Q: A lone tryptophan sits among several methionines in a largely helical site on the target, a DUF2383 domain-containing protein from Eubacteriales. What suits this surface in a minibinder?

The target sequence is: MSERRNDQNHGDNDNQAVLNEIVRNTEMGKNSLDQLIDVTDDRQLKASLLAQQKEYRRINQQAHAAMAACGAQSQGQSTAAKLMAKMGIWTETLTDRSTRNLADMVIQGANQGVMDCEKARRDHPAASTGALGLLNELQQFEERTARQMREYL

The starting binder, 65 residues long, is: MFYYKFFLKFLKKLPDDPKFIKLKKKIEKQLEKVASAGDDADEDDVEKLEELYEELKKAVKRAKQ

Predicted starting complex, target first:
Amino acid sequence: MSERRNDQNHGDNDNQAVLNEIVRNTEMGKNSLDQLIDVTDDRQLKASLLAQQKEYRRINQQAHAAMAACGAQSQGQSTAAKLMAKMGIWTETLTDRSTRNLADMVIQGANQGVMDCEKARRDHPAASTGALGLLNELQQFEERTARQMREYL
Amino acid sequence: MFYYKFFLKFLKKLPDDPKFIKLKKKIEKQLEKVASAGDDADEDDVEKLEELYEELKKAVKRAKQ
Repeated sequence: MSERRNDQNHGDNDNQAVLNEIVRNTEMGKNSLDQLIDVTDDRQLKASLLAQQKEYRRINQQAHAAMAACGAQSQGQSTAAKLMAKMGIWTETLTDRSTRNLADMVIQGANQGVMDCEKARRDHPAASTGALGLLNELQQFEERTARQMREYL
Repeated sequence: MFYYKFFLKFLKKLPDDPKFIKLKKKIEKQLEKVASAGDDADEDDVEKLEELYEELKKAVKRAKQ
């Protein structure tokens, strides 16, 4: 009885942790792109960022739906994380808002997102196939994003 | 999380002007407190950091004039 409860709690914890990471990662992506979209005058870059933001929103919505199906809810990014990201983006775009620099910022963010996805997978192996599948979708999207943004360097 | 490294770089570039020294020290102290607590950071501490950030934005705007 207790051993089965521990196994179920471990699997449920892993599932929620993976879904929470997806929610936080995609929220970070969406919000960061909002700031960059507001800054750039490059129409081609802006179109790329808008397309990326649409994909972050799609994955975010799927993660929230998966949590709701399990009777759970994610708070997303902490207020601390939101503030620190806003501060960092503001300072960097204050000094250099060239297409090259903005693309470099997106690449760095996407690469961090890939690392976060890999860590979440390794740390939470008992997560459901659905949650891990969505995590893989996010990681693949961020890998494509980093490759595509290199065209602007 | 990861973007705040750009903010740290900016703080290091602030002039050692007396007008910025006090504000820089307040921000560095509050930032370390919030960053070390991470997701567990107290909401009041985050709010204080945001207030200092807004003060910094104003100080930078004045210096650019």

A: All structures and outcomes here are computed from models of the binding interface, and none is measured. Each trial changes the binder in the best design so far, and its substitutions carry forward only if the prediction improves.

Q: What comes of changing tyrosine 3 to histidine and glutamate 43 to aspartate?

A: Predicted binding is weaker. Tyr3 lies against the target's Ala85 and Ile89 and hydrogen bonds to its Met105 backbone, whereas His3 finds no lasting partner. The shorter Asp43 loses the hydrogen bond to target Thr79. Either loss could be responsible.

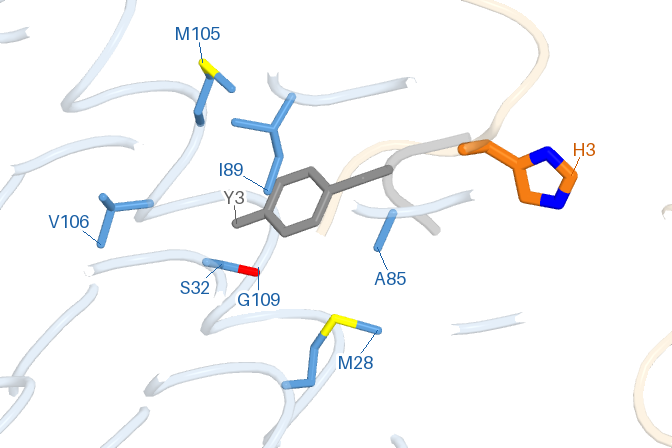
Tyrosine 3 to histidine, with the old side chain gray, the new one orange, and target residues including Ala85, Ile89 and Met105 blue. Dashes in these pictures mark polar contacts in a single prediction; the discussion ignores those that don't recur across predictions.

Q: And tyrosine 3 to methionine, with glycine 38 to tyrosine?

A: Predicted affinity decreases. Met3 touches target Gly88 and Ile89 but lacks the hydrogen bond to Met105. Tyr38 adds contact with target Ala81 and Met84, so covering new surface does not guarantee a net gain.

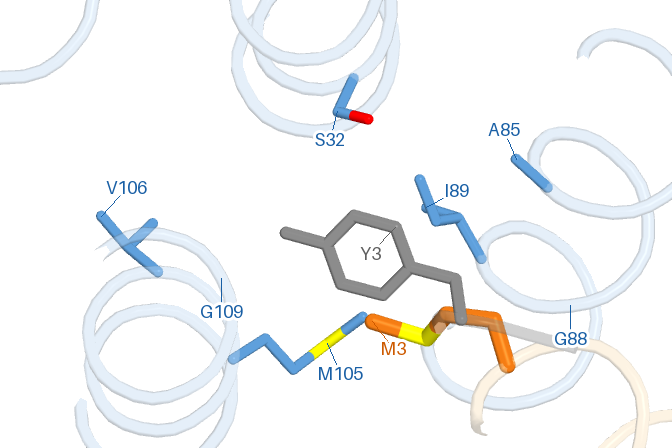
Tyrosine 3 to methionine, near target Ala85, Gly88, Ile89 and Met105.

Q: What about tyrosine 53 to phenylalanine?

A: Predicted affinity is about the same, so Tyr53 stays. Phe53 gives up target Lys86 but still rests against Met87 and Trp90, suggesting that the hydroxyl adds little.

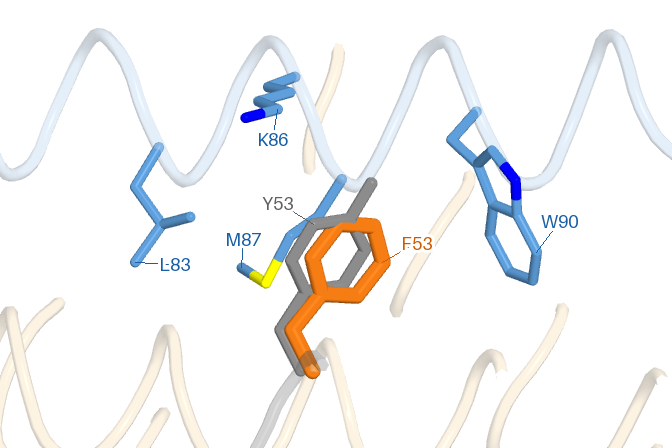
Tyrosine 53 to phenylalanine, beside target Lys86, Met87 and Trp90.

Q: How does leucine 49 to isoleucine fare?

A: The predicted effect is negative. Both side chains meet target Leu83 and Met87, but the binder loses its Asp39 hydrogen bond to target Ser78 and its Glu50 salt bridge to target Lys86. Branching nearer the backbone may shift how the third helix sits.

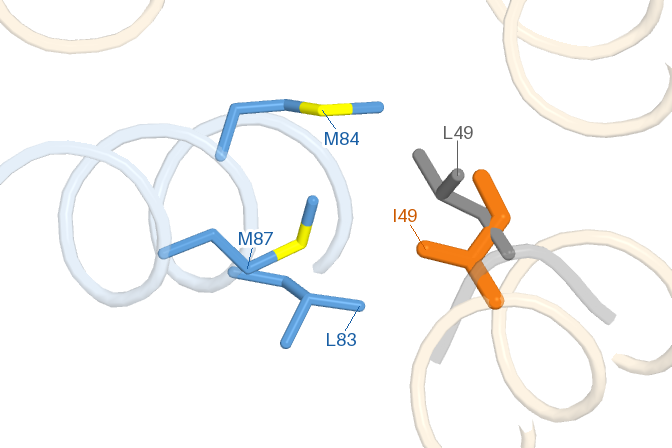
Leucine 49 to isoleucine, with target Leu83, Met84 and Met87.

Q: What does lysine 64 to methionine do?

A: Predicted binding hardly changes, and Lys64 stays. Methionine settles against target Leu94, which lysine only grazes, but this peripheral contact seems to matter little.

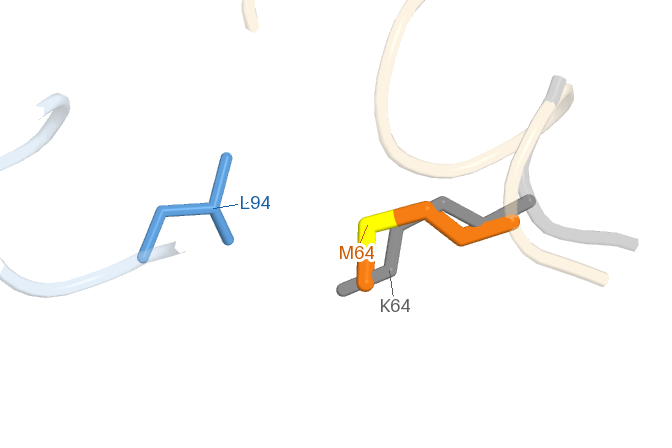
Lysine 64 to methionine, near target Leu94.

Q: And valine 34 to serine?

A: Predicted binding is much weaker. Val34 fits against target Ala80, while the small, polar serine only brushes target Met84. The hydrogen bond to target Ser78 and salt bridge to Lys86 also disappear. A nonpolar side chain here probably helps seat the binder's helices.

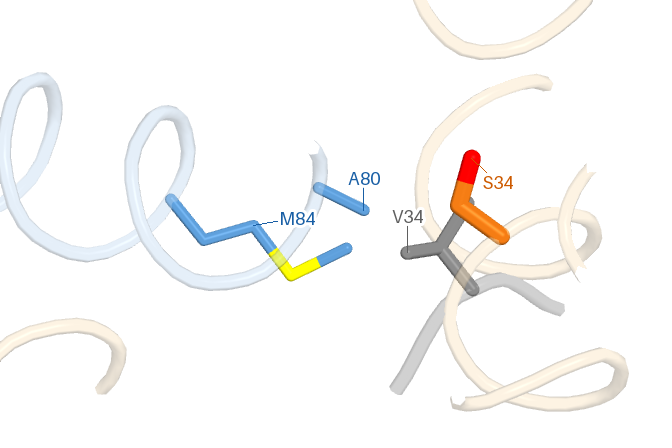
Valine 34 to serine, beside target Ala80 and Met84.

Q: What follows from phenylalanine 6 to tyrosine?

A: Predicted affinity increases, making this the best design so far. The ring keeps its place against target Gly88, Glu92 and Met105, and a hydrogen bond to Gln108 appears as a backbone bond to Thr91 goes. The added hydroxyl likely reaches a polar partner without sacrificing packing.

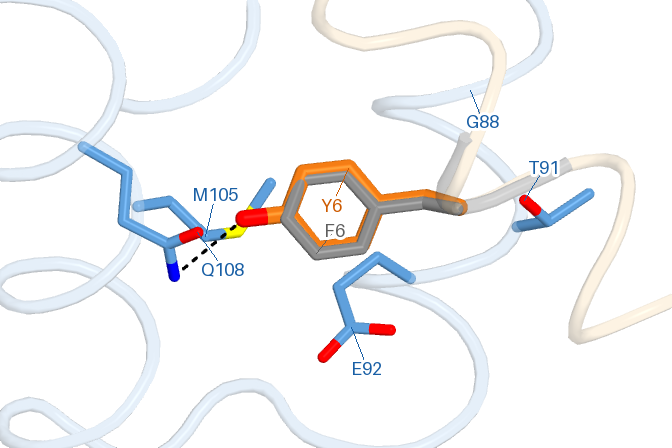
Phenylalanine 6 to tyrosine, among target Gly88, Glu92, Met105 and Gln108.

Q: With Tyr6 in place, what about glycine 38 to aspartate?

A: The predicted effect is neutral, so Gly38 remains. From its loop, aspartate only skims target Ser78 and Ala80, forming no hydrogen bond or salt bridge with the target.

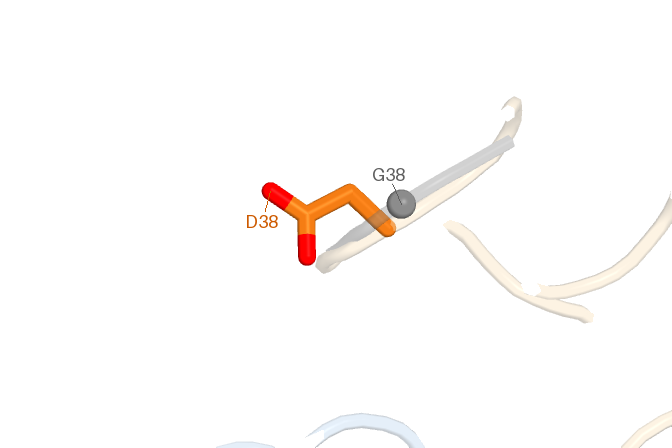
Glycine 38 to aspartate, with no target residue close enough to be drawn.

Q: How about phenylalanine 2 to methionine, with lysine 9 to arginine?

A: Predicted affinity holds steady, and neither is kept. Met2 has only a loose hold on target Gln108, Gly109 and Gln112, where the ring sits closely, and Arg9 loses lysine's salt bridge to target Glu92. The contacts do not explain why this costs so little.

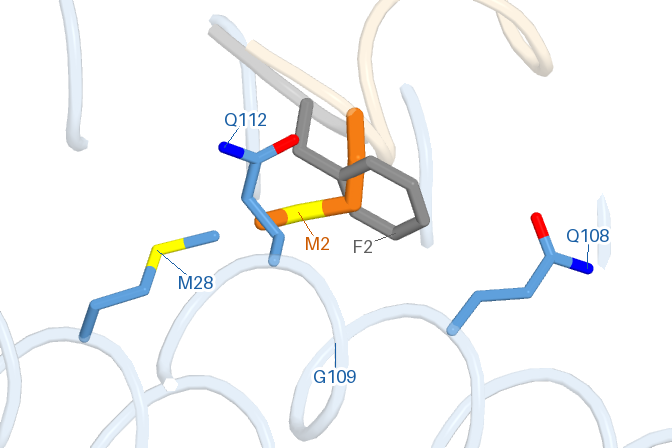
Phenylalanine 2 to methionine, near target Gln108, Gly109 and Gln112.

Q: What happens with tyrosine 3 to phenylalanine and tyrosine 6 to phenylalanine together?

A: Predicted affinity is far lower. Both rings keep most of their packing, but binder positions 5 and 6 lose their hydrogen bonds to target Gln108, and position 3 leaves target Ser32. Only hydroxyls are removed, which points to their importance, though this trial cannot divide the cost between them.

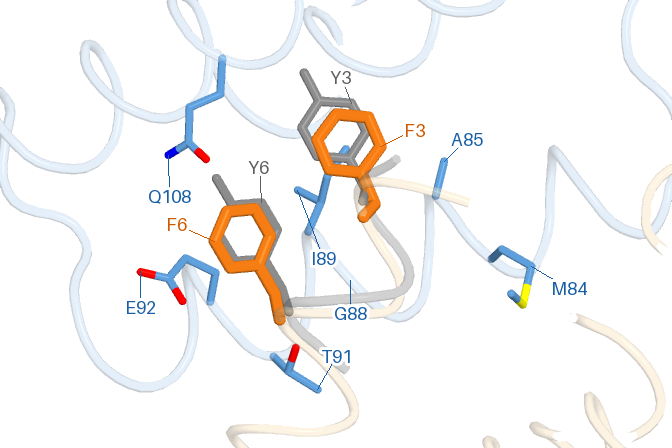
Tyrosines 3 and 6 to phenylalanine, with target Ala85, Ile89, Glu92 and Gln108.

Q: And lysine 64 to leucine?

A: There is no real change in predicted binding, so Lys64 stays. Leucine, like lysine, scarcely reaches target Leu94.

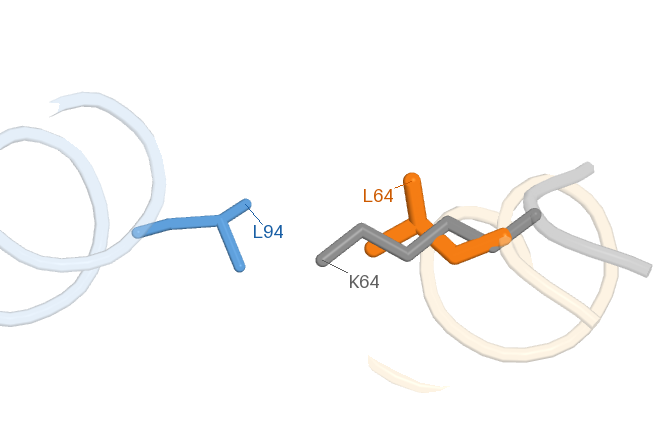
Lysine 64 to leucine, near target Leu94.

Q: What of tyrosine 4 to glutamine, with leucine 31 to proline?

A: The predicted effect is strongly negative. Both positions still touch target Met84, though the binder's Glu50 loses its salt bridge. Proline lacks a backbone amide hydrogen and may distort the second helix, while glutamine offers methionine less nonpolar surface. Either could contribute.

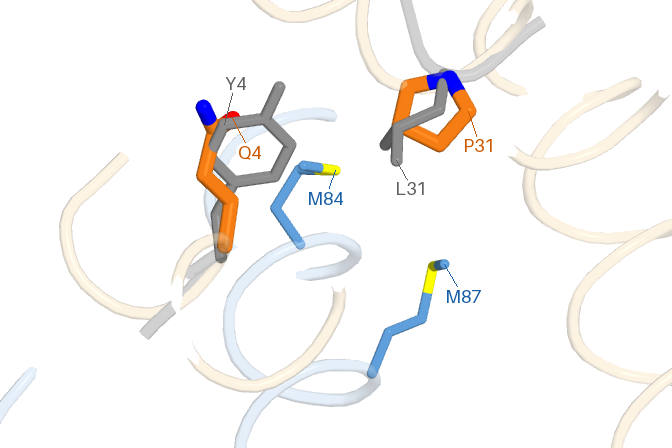
Tyrosine 4 to glutamine and leucine 31 to proline, beside target Met84 and Met87.

Q: How does phenylalanine 2 to isoleucine turn out?

A: Predicted binding is stronger, and Ile2 joins Tyr6 in the best design so far. Isoleucine keeps target Gln108 and Gln112 but leaves Gly109. No new contact explains the gain; perhaps the smaller side chain lets the opening loop fit more comfortably.

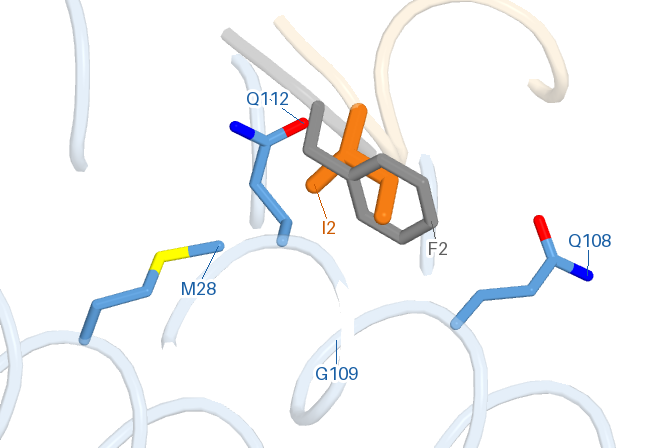
Phenylalanine 2 to isoleucine, with target Met28, Gln108, Gly109 and Gln112.

Q: What about glutamate 50 to alanine and lysine 57 to threonine?

A: Predicted affinity is lower. Ala50 still meets target Leu83 and Thr57 still meets target Trp90, but alanine has no charge to pair with target Lys86. The missing salt bridge is a plausible cause, although threonine is also less suited to a helix.

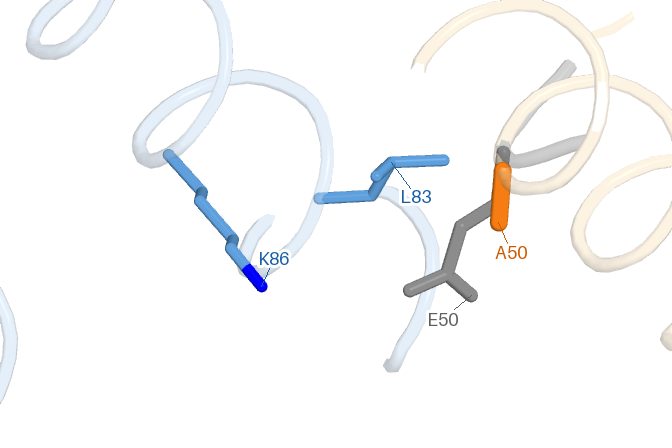
Glutamate 50 to alanine, beside target Leu83 and Lys86.

Q: And phenylalanine 10 to isoleucine?

A: Predicted affinity decreases sharply. Phe10 spans target Thr91 and Leu94, whereas Ile10 touches Thr91 and Glu92. The binder's Tyr3 also loses its packing and hydrogen bond with target Met105, and Tyr6 leaves target Gly88. The ring's reach may keep this whole end of the binder aligned.

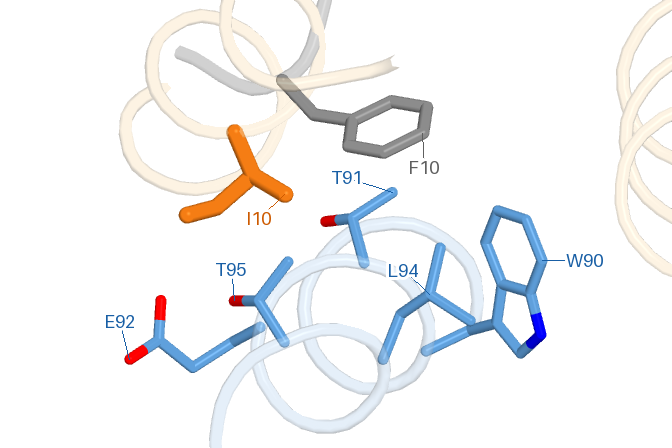
Phenylalanine 10 to isoleucine, near target Thr91, Glu92 and Leu94.

Q: What comes of methionine 1 to phenylalanine, with tyrosine 53 to phenylalanine?

A: The predicted effect is positive, and both enter the best design so far. Met1 has no stable contact, but Phe1 covers a nonpolar patch of target Ala80, Ala81 and Met84. Position 53 stays against target Met87 and Trp90. Since Phe53 alone is neutral in the starting design, Phe1 is the likelier source of the gain.

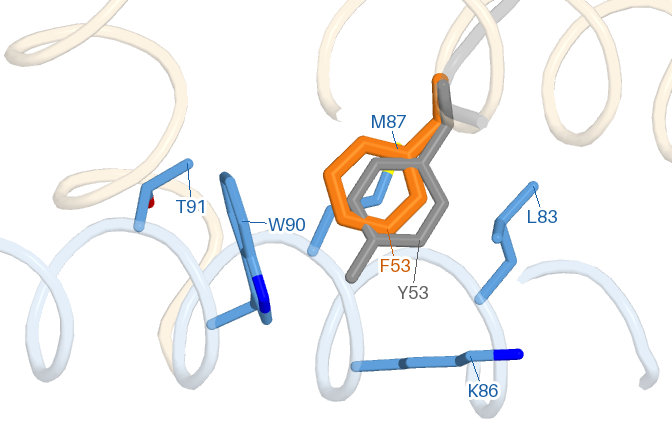
Tyrosine 53 to phenylalanine, with target Leu83, Met87 and Trp90.

Q: In that design, what does isoleucine 2 to phenylalanine do?

A: Predicted binding is weaker, so Ile2 stays. The ring trades target Met28 for Gln108 and Gly109, while the binder's Tyr3 loses target Gly88 and Met105, hydrogen bond included. A bulky ring here may displace its neighbor.

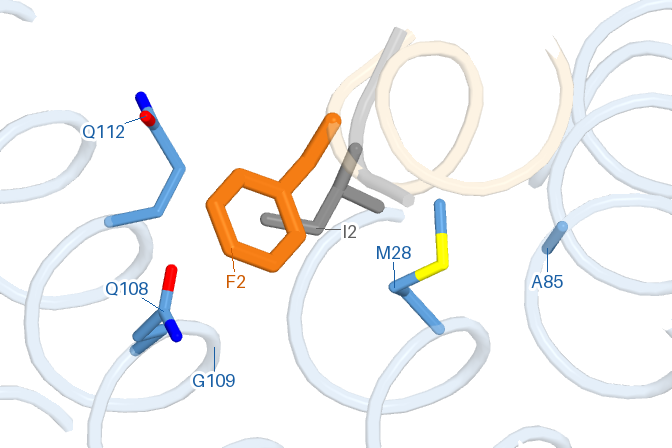
Isoleucine 2 to phenylalanine, among target Met28, Gln108, Gly109 and Gln112.

Q: How about leucine 31 to tyrosine?

A: Predicted affinity is lower. Tyr31 adds a hydrogen bond to the target's Met84 backbone and reaches Met87. However, binder Phe1 comes away from target Ala80 and Ala81, and binder Ile2 from target Met28. The larger side chain seems to gain its contacts at the opening loop's expense.

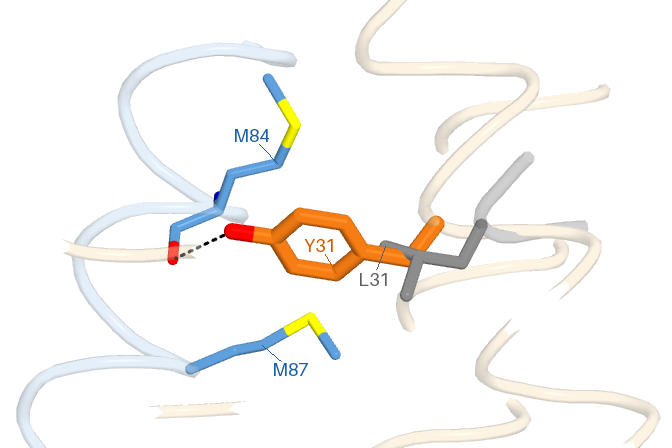
Leucine 31 to tyrosine, beside target Met84 and Met87.

Q: And isoleucine 2 to glutamine, with lysine 5 to histidine?

A: Predicted binding is essentially unchanged, and neither carries forward. Gln2 touches target Met28 and Gln112 as isoleucine does, while His5 loses lysine's hydrogen bond to target Gln108. That bond may be dispensable, unless the substitutions offset each other.

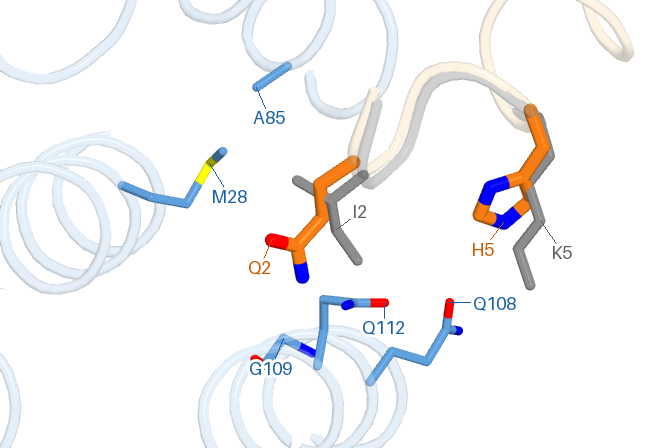
Isoleucine 2 to glutamine and lysine 5 to histidine, near target Met28, Gln108 and Gln112.

Q: Which design is best overall?

A: It combines methionine 1 to phenylalanine, phenylalanine 2 to isoleucine, phenylalanine 6 to tyrosine and tyrosine 53 to phenylalanine. Its predicted binding is much stronger than the starting binder's, and its interface is modelled with confidence.

Its sequence is: FIYYKYFLKFLKKLPDDPKFIKLKKKIEKQLEKVASAGDDADEDDVEKLEELFEELKKAVKRAKQ

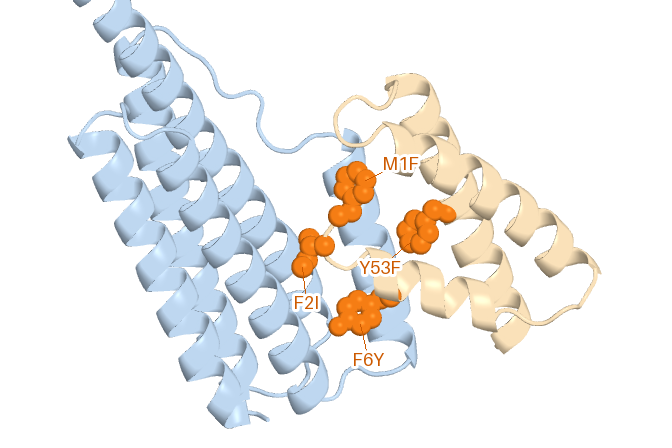
The final complex, with the target pale blue, the binder pale orange, and side chains that differ from the start as orange spheres.

Q: What does this target want from a binder?

A: The predictions favor nonpolar cover along the target helix bearing Met84, Met87 and Trp90. On the binder, that means phenylalanine at 10 and probably at 1, leucine at 31 and 49, valine at 34, and either phenylalanine or tyrosine at 53. Position 2 does better with isoleucine than phenylalanine, and may accept glutamine.

Around that surface, they favor polar links: binder Tyr6 to target Gln108, binder Tyr3 to the target's Met105 backbone, and probably the acidic binder residues 39, 43 and 50 to target Ser78, Thr79 and Lys86, respectively. Nonpolar side chains at binder position 64 offer little. The predictions argue against serine at 34, isoleucine at 10 or 49, tyrosine and probably proline at 31, and added bulk that pulls the opening loop from its contacts.